Student: How does a binder grip a surface where greasy side chains lie among charged ones and exposed loop backbone? The target is a thioredoxin-like fold domain-containing protein from Nitrospirota.

Target sequence: MAIKRKIEIFTAGCPLCDAAIQLVNEIACPRCEVSVLDLREKGAMARARAIGVVSTPTVAADGRIIDCCKRGEVDRAALAAAGVGQP

Starting minibinder, 71 residues: SEGDILYFGRVVIEQMLAGPLRRRLAKLSEAEMRRAFRARMKRQFARVAPISDARIDRFWEEFKRLWRARQ

Predicted structure:
């Protein structure tokens, strides 16, 4: 039986952040537990700092930052390769 | 805290260096970009912490350095 993947999306309300949230929600499967963490909230900022988030958007799968978003766009293939949307 | 302000200021800088915001800013004069930068800093910090104009100006100088370096 497959354990759920914990997908965390770190945002601070930017257009690219909105695109990342939309795409992850679009491709996430029933195995994915998606949380949106807004860095403007203290708890989310603390979590972001703890795992090494330095920019938004950032997507992490089970606490591991996915190389999806550093090039000014959201890379669907990178998200898929990390298991987002894999049954 | 001072660490949170510095951290989050860097996050806002990175927002503006990438994606749709970068493309919008690239069409502006430096004076227009400074106004947009200051306005965004104030909006982003509104629920995070009070931020002085002096602090925003320091972030602006750092943003300009990064902007030029990444052209």
């Amino acid at each position: 039986m497959a354990i759920k993947r914990k997908i965390e999306i770190f945002t601070a309300g930017c257009p690219l952040c909105d695109a990342a949230i939309q795409l992850v929600n679009e491709i996430a499967c029933p195995r994915c537990e998606v949380s949106v963490l807004d860095l403007r909230e203290k708890g989310a900022m603390a979590r972001a700092r703890a795992i090494g988030v330095v920019s938004t958007p950032t997507v992490a799968a089970d606490g591991r930052i996915i190389d999806c978003c550093k090039r000014g766009e959201v890379d669907r293939a990178a998200l898929a390769a990390a298991g987002v949307g894999q049954p | 805290s001072e660490g949170d302000i510095l951290y989050f200021g860097r996050v806002v800088i990175e927002q503006m260096l990438a994606g749709p915001l970068r493309r919008r800013l690239a069409k502006l004069s430096e004076a227009e970009m400074r106004r947009a930068f200051r306005a965004r800093m104030k909006r982003q910090f509104a629920r995070v912490a009070p931020i002085s104009d002096a602090r925003i100006d320091r972030f602006w100088e750092e943003f300009k350095r990064l902007w030029r370096a990444r052209q």

Tutor: It has to cover nonpolar atoms without leaving polar groups stranded away from water. All structures and binding outcomes here are computed, not measured. Each step is compared with the reference, the best design so far.

Student: The first step changes Tyr7 to Gly and Arg23 to Lys. Tyr7, in the binder's first helix, lies against the target's Leu39, Met45 and Arg49 and hydrogen-bonds to its Val53 backbone. Arg23, in the second helix, has no lasting contact. How does predicted binding shift, if at all?

Tutor: Sharply downward, and no reliable pose emerges. Glycine removes both ring and hydroxyl and tends to loosen helices, making it the likelier culprit, though the mutations aren't separated.

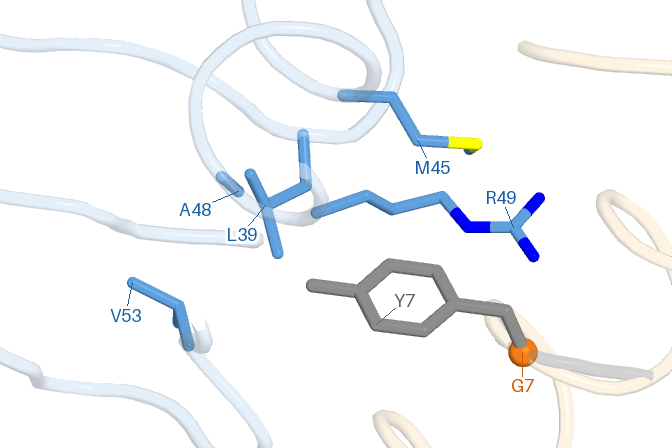
Tyr7 to Gly, overlaid on the earlier pose near target Leu39, Met45, Arg49 and Val53, with the old side chain gray, the new orange and target residues blue. Throughout, dashed lines are the polar contacts of just the one model drawn; the description keeps to bonds found in a majority of the models.

Student: Next come Phe8 to Glu and Pro20 to Val. Phe8 nestles among the target's Ala12, Leu39, Arg40 and Met45, while Pro20, in the second helix, meets its Pro15. Predicted gain, loss, or wash?

Tutor: A large loss, with the binder's placement uncertain. Burying a carboxylate among mostly nonpolar atoms is probably costly, even near an arginine. Replacing the proline may hurt too.

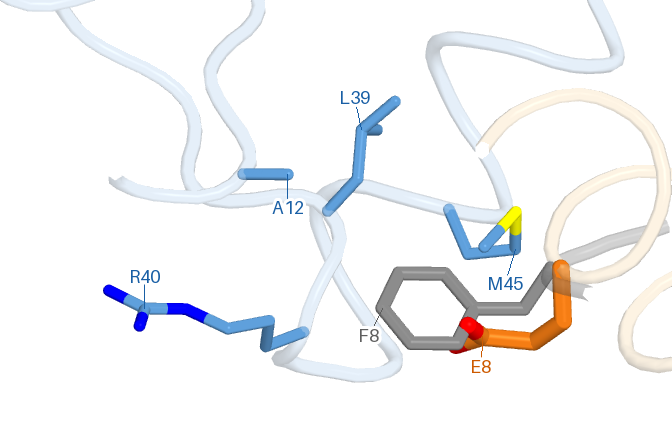
Phe8 to Glu beside target Ala12, Leu39, Arg40 and Met45.

Student: Take Tyr7 to Arg with Ala18 to Asp. Tyr7 has its packing and backbone bond, and Ala18, in a binder loop, only grazes target Gly72. What happens to the modelled strength of the complex?

Tutor: It weakens greatly, leaving no trustworthy pose. Arginine would put positive charge beside target Arg49 and may cover the greasy patch poorly. The aspartate's share is unknown.

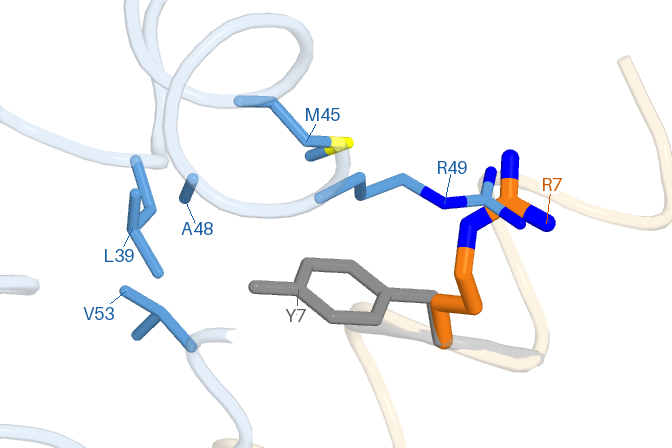
Tyr7 to Arg, overlaid on the earlier pose near target Leu39, Met45, Arg49 and Val53.

Student: Tyr7 to Trp and Phe8 to Tyr change both rings lying on target Leu39 and Met45. Is that expected to favour binding or disfavour it?

Tutor: It disfavours it. Trp7 keeps the old contacts and adds target Ala48, but Tyr8 loses the target's Ala12 and Arg40, and binder Val11 leaves target Leu39. Perhaps position 8 has no room for a hydroxyl, although the bulkier tryptophan could also disturb the fit.

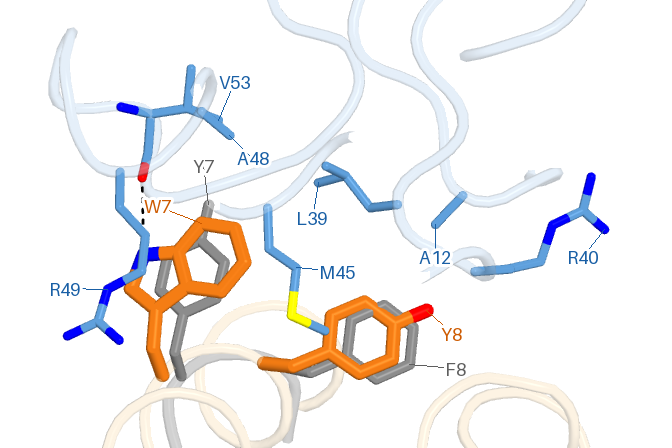
Tyr7 to Trp and Phe8 to Tyr near target Ala12, Leu39, Arg40, Met45 and Ala48.

Student: Now Phe8 to Tyr comes with Pro20 to Trp, replacing the proline that rests on target Pro15. Is that a predicted upgrade over the reference?

Tutor: No, a steep downgrade. Tyr8 again lacks the target's Ala12 and Arg40. Trp20 still reaches Pro15, but binder Leu21 loses it, and binder Glu14 leaves target Ser55. The large indole may push its neighbours away, compounding a poor fit at position 8.

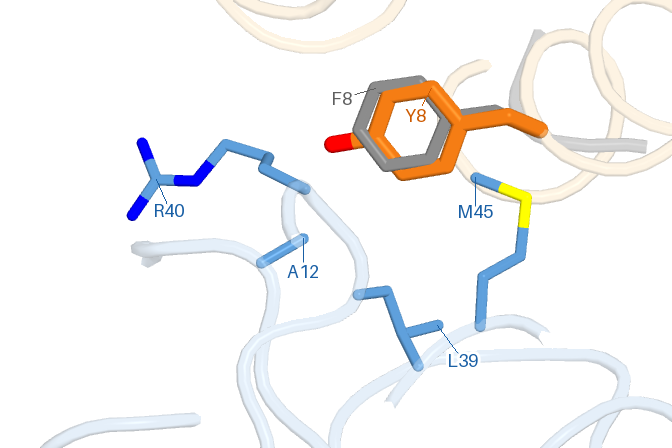
Phe8 to Tyr among target Ala12, Leu39, Arg40 and Met45.

Student: Consider Asp4 to Gln with Phe8 to Met. Asp4, early in the first helix, touches target Met45 and forms a salt bridge with target Arg49, while Phe8 fills its niche. I claim a better predicted binder. Agree or disagree?

Tutor: Disagree; it comes out far worse, without a dependable pose. Glutamine gives up the charge pairing, and flexible methionine may not replace a flat, rigid ring. Either could be responsible.

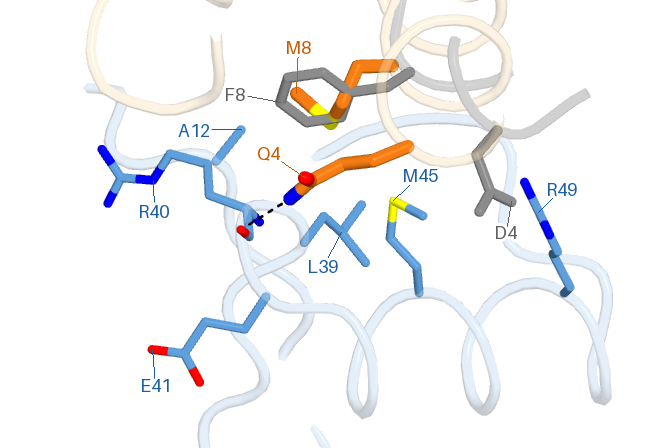
Asp4 to Gln and Phe8 to Met near target Ala12, Leu39, Arg40, Met45 and Arg49.

Student: In the second helix, Leu21 sits against target Pro15 and Arg24 just brushes it. How does computed binding shift with Leu21 to Ile and Arg24 to Lys?

Tutor: It doesn't shift appreciably, so the reference stays. Neither new residue holds a contact, and binder Gln15 loses target Cys14. These contacts seem to contribute little.

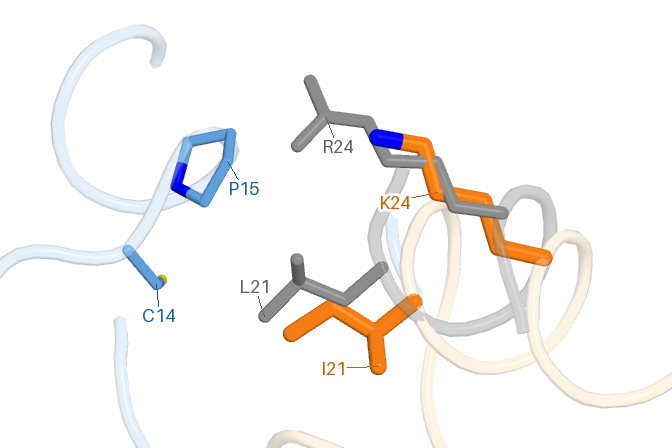
Leu21 to Ile and Arg24 to Lys near target Cys14 and Pro15.

Student: Asp4 to Tyr with Phe8 to Met replaces target Arg49's salt-bridge partner and the ring beside target Leu39. Gain, loss, or wash in the prediction?

Tutor: A heavy loss, with no convincing placement. A ring at position 4 evidently doesn't rescue the design. Both Met8 variants also remove Asp4, so methionine can't be blamed alone.

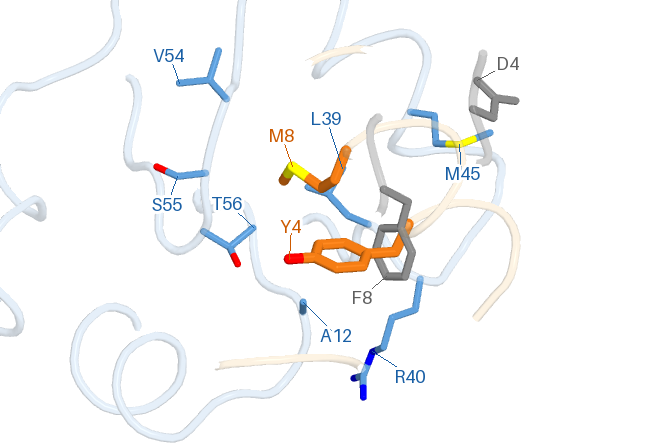
Phe8 to Met and Asp4 to Tyr, shown with target Ala12, Leu39, Arg40, Met45 and Ser55.

Student: Gln15, in the first helix, contacts target Cys14, and Ala18 skims target Gly72. What do Gln15 to Val and Ala18 to Met do to the complex's predicted strength?

Tutor: They strengthen it, and both enter the new reference. Val15 settles against target Thr56, while Met18 lightly touches the target's Ser55 and Lys70. Binder Val11 takes over from Glu14 in packing against Ser55. Nonpolar side chains plausibly cover these loops with less cost in shedding water, though the credit belongs to the pair.

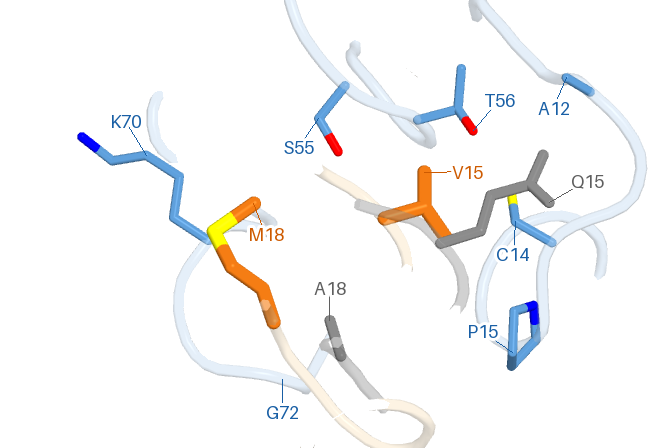
Gln15 to Val and Ala18 to Met near target Cys14, Ser55, Thr56, Lys70 and Gly72.

Student: Then there is Asp4 to Gln with Arg47 to His. Asp4 pairs with target Arg49. Arg47, in the third helix, bridges to the target's Asp38 and Glu41, though it is close to the target's like-charged Arg40. Is binding expected to be favoured or disfavoured?

Tutor: Strongly disfavoured, and the pose is unresolved. Glutamine is neutral and histidine mostly so, which probably removes salt bridges from two helices at once.

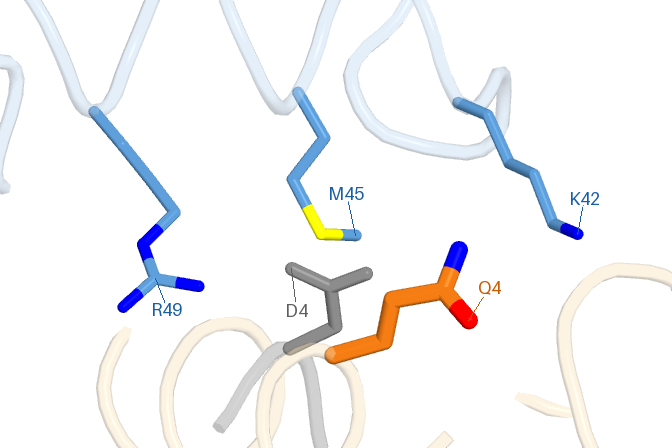
Asp4 to Gln, overlaid on the earlier pose near target Lys42, Met45 and Arg49.

Student: What about Arg47 to Gly and Val48 to Ile? Arg47 holds those bridges, and its neighbour Val48 leans on target Arg40. A modelled upgrade?

Tutor: No, a downgrade. Ile48 keeps that contact, but Gly47 hardly reaches target Arg40 and forms no bridges. Binder Pro20 leaves target Pro15, and the binder's own Arg40 loses a hydrogen bond to the target's Gly13 backbone. Lost charge pairing and a looser helix are plausible causes.

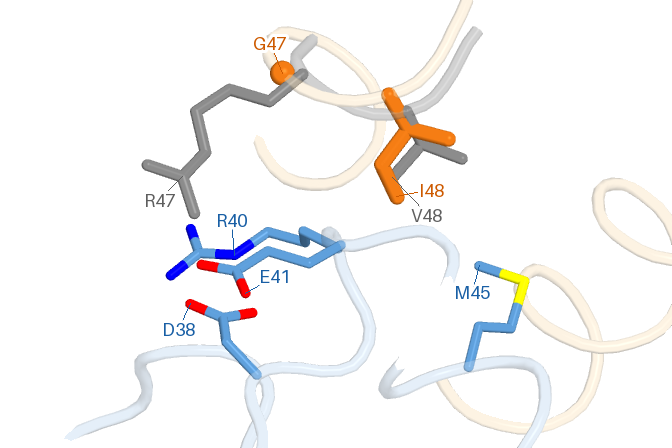
Val48 to Ile and Arg47 to Gly near target Asp38, Arg40, Glu41 and Met45.

Student: Gly19, in the binder loop, scarcely meets target Gly72, and Arg23 has no stable partner. My claim is that Gly19 to Lys with Arg23 to Leu improves predicted binding. Do you agree?

Tutor: Agreed, it comes out better, and both mutations join the reference. Lys19 lies against Gly72, perhaps because its long side chain can cover exposed backbone while the charge stays wet. Leu23 makes no consistent contact, so the interface doesn't explain any contribution from it.

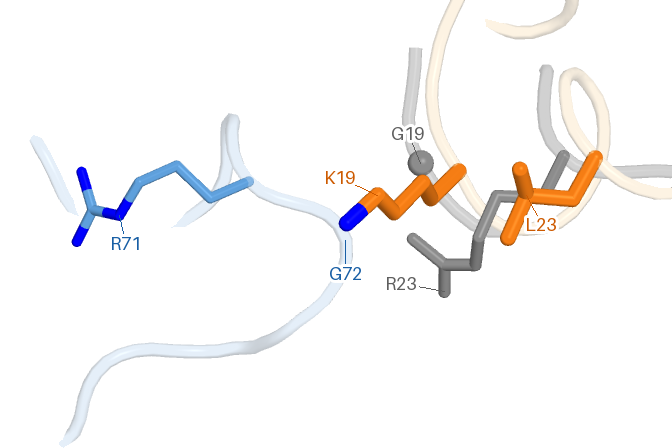
Gly19 to Lys and Arg23 to Leu, shown with target Arg71 and Gly72.

Student: Glu14, in the first helix, now only brushes the target's Val54 and Ser55, while Val48 rests on target Arg40. Which way do Glu14 to Tyr and Val48 to Gln move predicted binding?

Tutor: Far downward, with no credible pose. Glutamine may be too polar for packing along the arginine's side chain, or tyrosine may crowd the target loop.

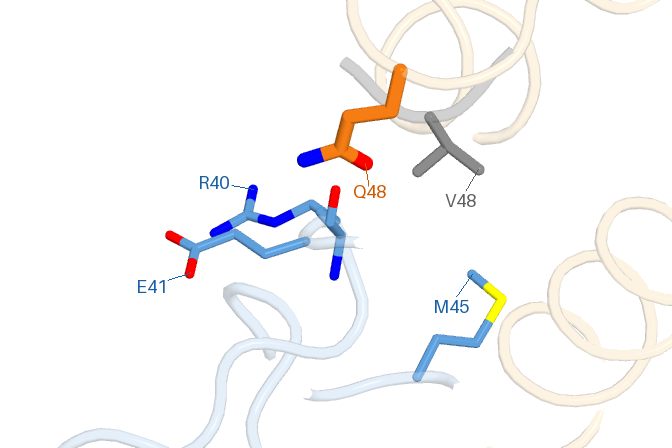
Val48 to Gln, overlaid on the earlier pose near target Arg40, Glu41 and Met45.

Student: In this reference, Met18 packs against target Lys70 and Arg47 bridges to target Asp38. Are Met18 to Ile and Arg47 to Lys a computed gain, loss, or wash?

Tutor: A large loss. Ile18 leaves Lys70 and only skims the target's Ser55, Thr56 and Gly72. Lys47 loses the bridge, just grazing target Arg40, and binder Phe8 loses target Ala12. Both replacements are shorter, so reach and shape may matter beyond greasiness or charge.

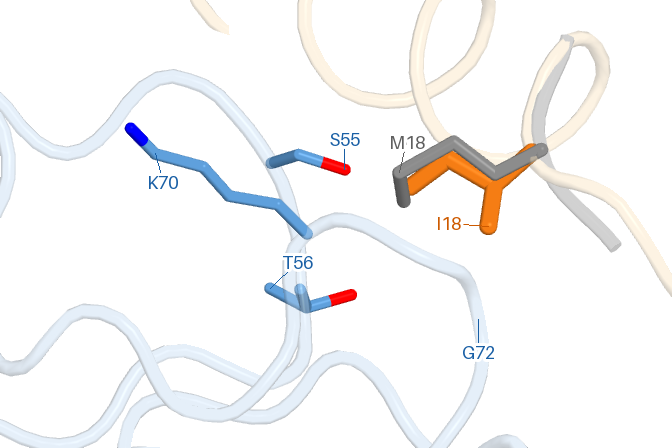
Met18 to Ile near target Ser55, Thr56, Lys70 and Gly72.

Student: Lys19 lies on target Gly72, and Arg24 has no regular contact. What do Lys19 to Gly and Arg24 to Glu do to the predicted complex?

Tutor: They weaken it greatly. Gly19 hardly touches Gly72, Glu24 finds no partner, and Phe8 again loses target Ala12. That fits a useful role for Lys19, but the charge reversal at position 24 could matter too.

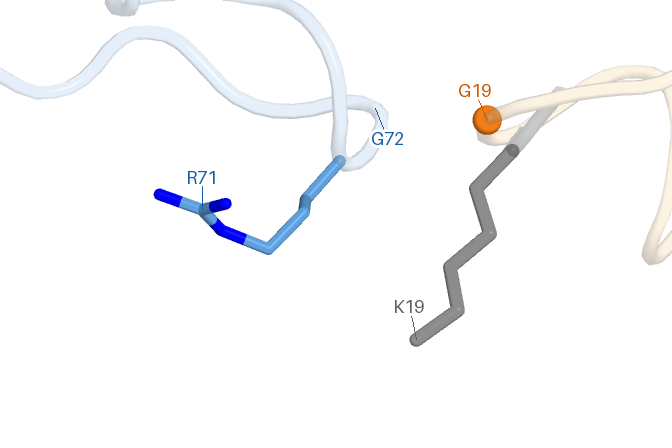
Lys19 to Gly near target Arg71 and Gly72.

Student: Pro20 sits on target Pro15, and the binder's Arg40, in its third helix, lightly touches the target's Gly13, Cys14 and Pro15. Do Pro20 to Asp and Arg40 to Gln favour or disfavour modelled binding?

Tutor: They disfavour it heavily. Asp20 only grazes target Gly72, and Gln40 holds no contact. The binder's Phe8, Met18 and Lys19 lose the target's Ala12, Lys70 and Gly72, respectively. Proline's rigidity may position the neighbouring loop, although its effect isn't isolated.

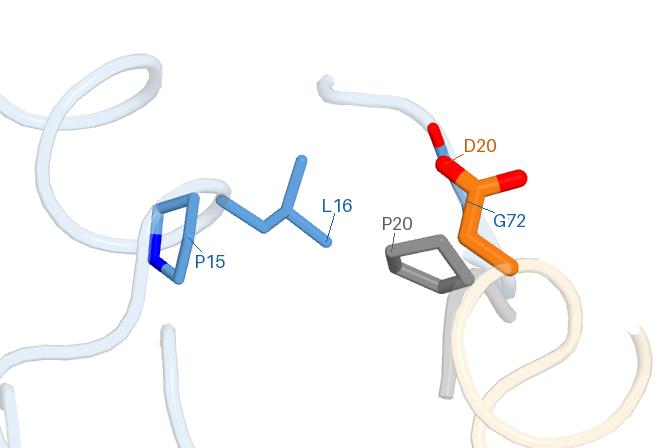
Pro20 to Asp near target Pro15, Leu16 and Gly72.

Student: Asp4 contacts the target's Met45 and Arg49, and Val48 its Arg40. Is Asp4 to Ser with Val48 to Ile a predicted upgrade?

Tutor: No, a sideways move, and neither is kept. Ser4 hydrogen-bonds to Arg49, Ile48 touches both Arg40 and Met45, and binder Arg47 loses target Asp38. Those salt bridges therefore seem dispensable here, unless the added packing offsets their loss. Isoleucine's apparent tolerance also points toward Gly47 as the earlier problem.

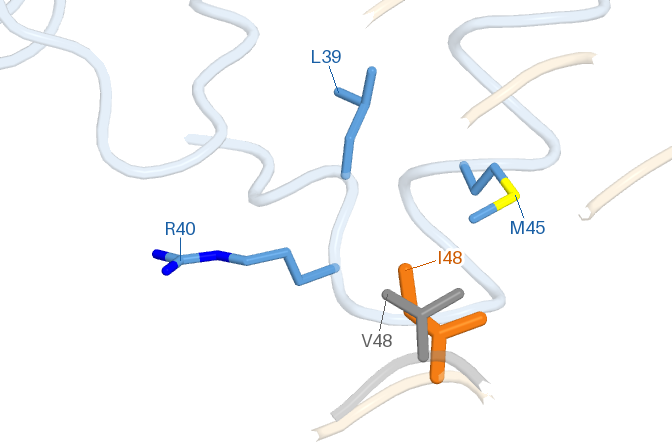
Val48 to Ile near target Leu39, Arg40 and Met45.

Student: Which design is best overall?

Tutor: The one carrying Gln15 to Val, Ala18 to Met, Gly19 to Lys and Arg23 to Leu. It is predicted to bind far better than the start, with a confidently modelled interface.

Final sequence: SEGDILYFGRVVIEVMLMKPLRLRLAKLSEAEMRRAFRARMKRQFARVAPISDARIDRFWEEFKRLWRARQ

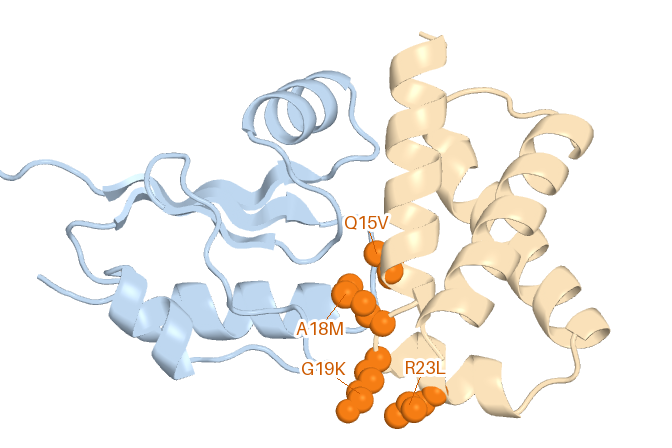
The whole final complex, with the target pale blue, the binder pale orange and side chains that differ from the start as orange spheres.

Student: So what does this target want from a binder?

Tutor: The predictions favour an aromatic centre on the first helix. Binder Tyr7 covers the target's Met45, Ala48 and Arg49 and bonds to its Val53 backbone, while Phe8 fits among its Ala12, Leu39, Arg40 and Met45. Alongside, they favour compact nonpolar Val11 and Val15 against the target's Ser55 and Thr56, long Met18 and Lys19 reaching its Lys70 and Gly72, and rigid Pro20 on its Pro15.

Around that centre, they favour a short polar partner for target Arg49 at position 4, Asp or Ser; arginine at 47, near target Asp38; and Val or Ile at 48, against target Arg40. Conservative changes at 21 and 24 appear tolerated.

Mutations came in pairs, so individual blame remains an inference. Still, the predictions argue against glycine or arginine at 7, replacing Phe8 or Pro20, shortening the side chains at 18, 19 or 47, and putting a polar group at 48.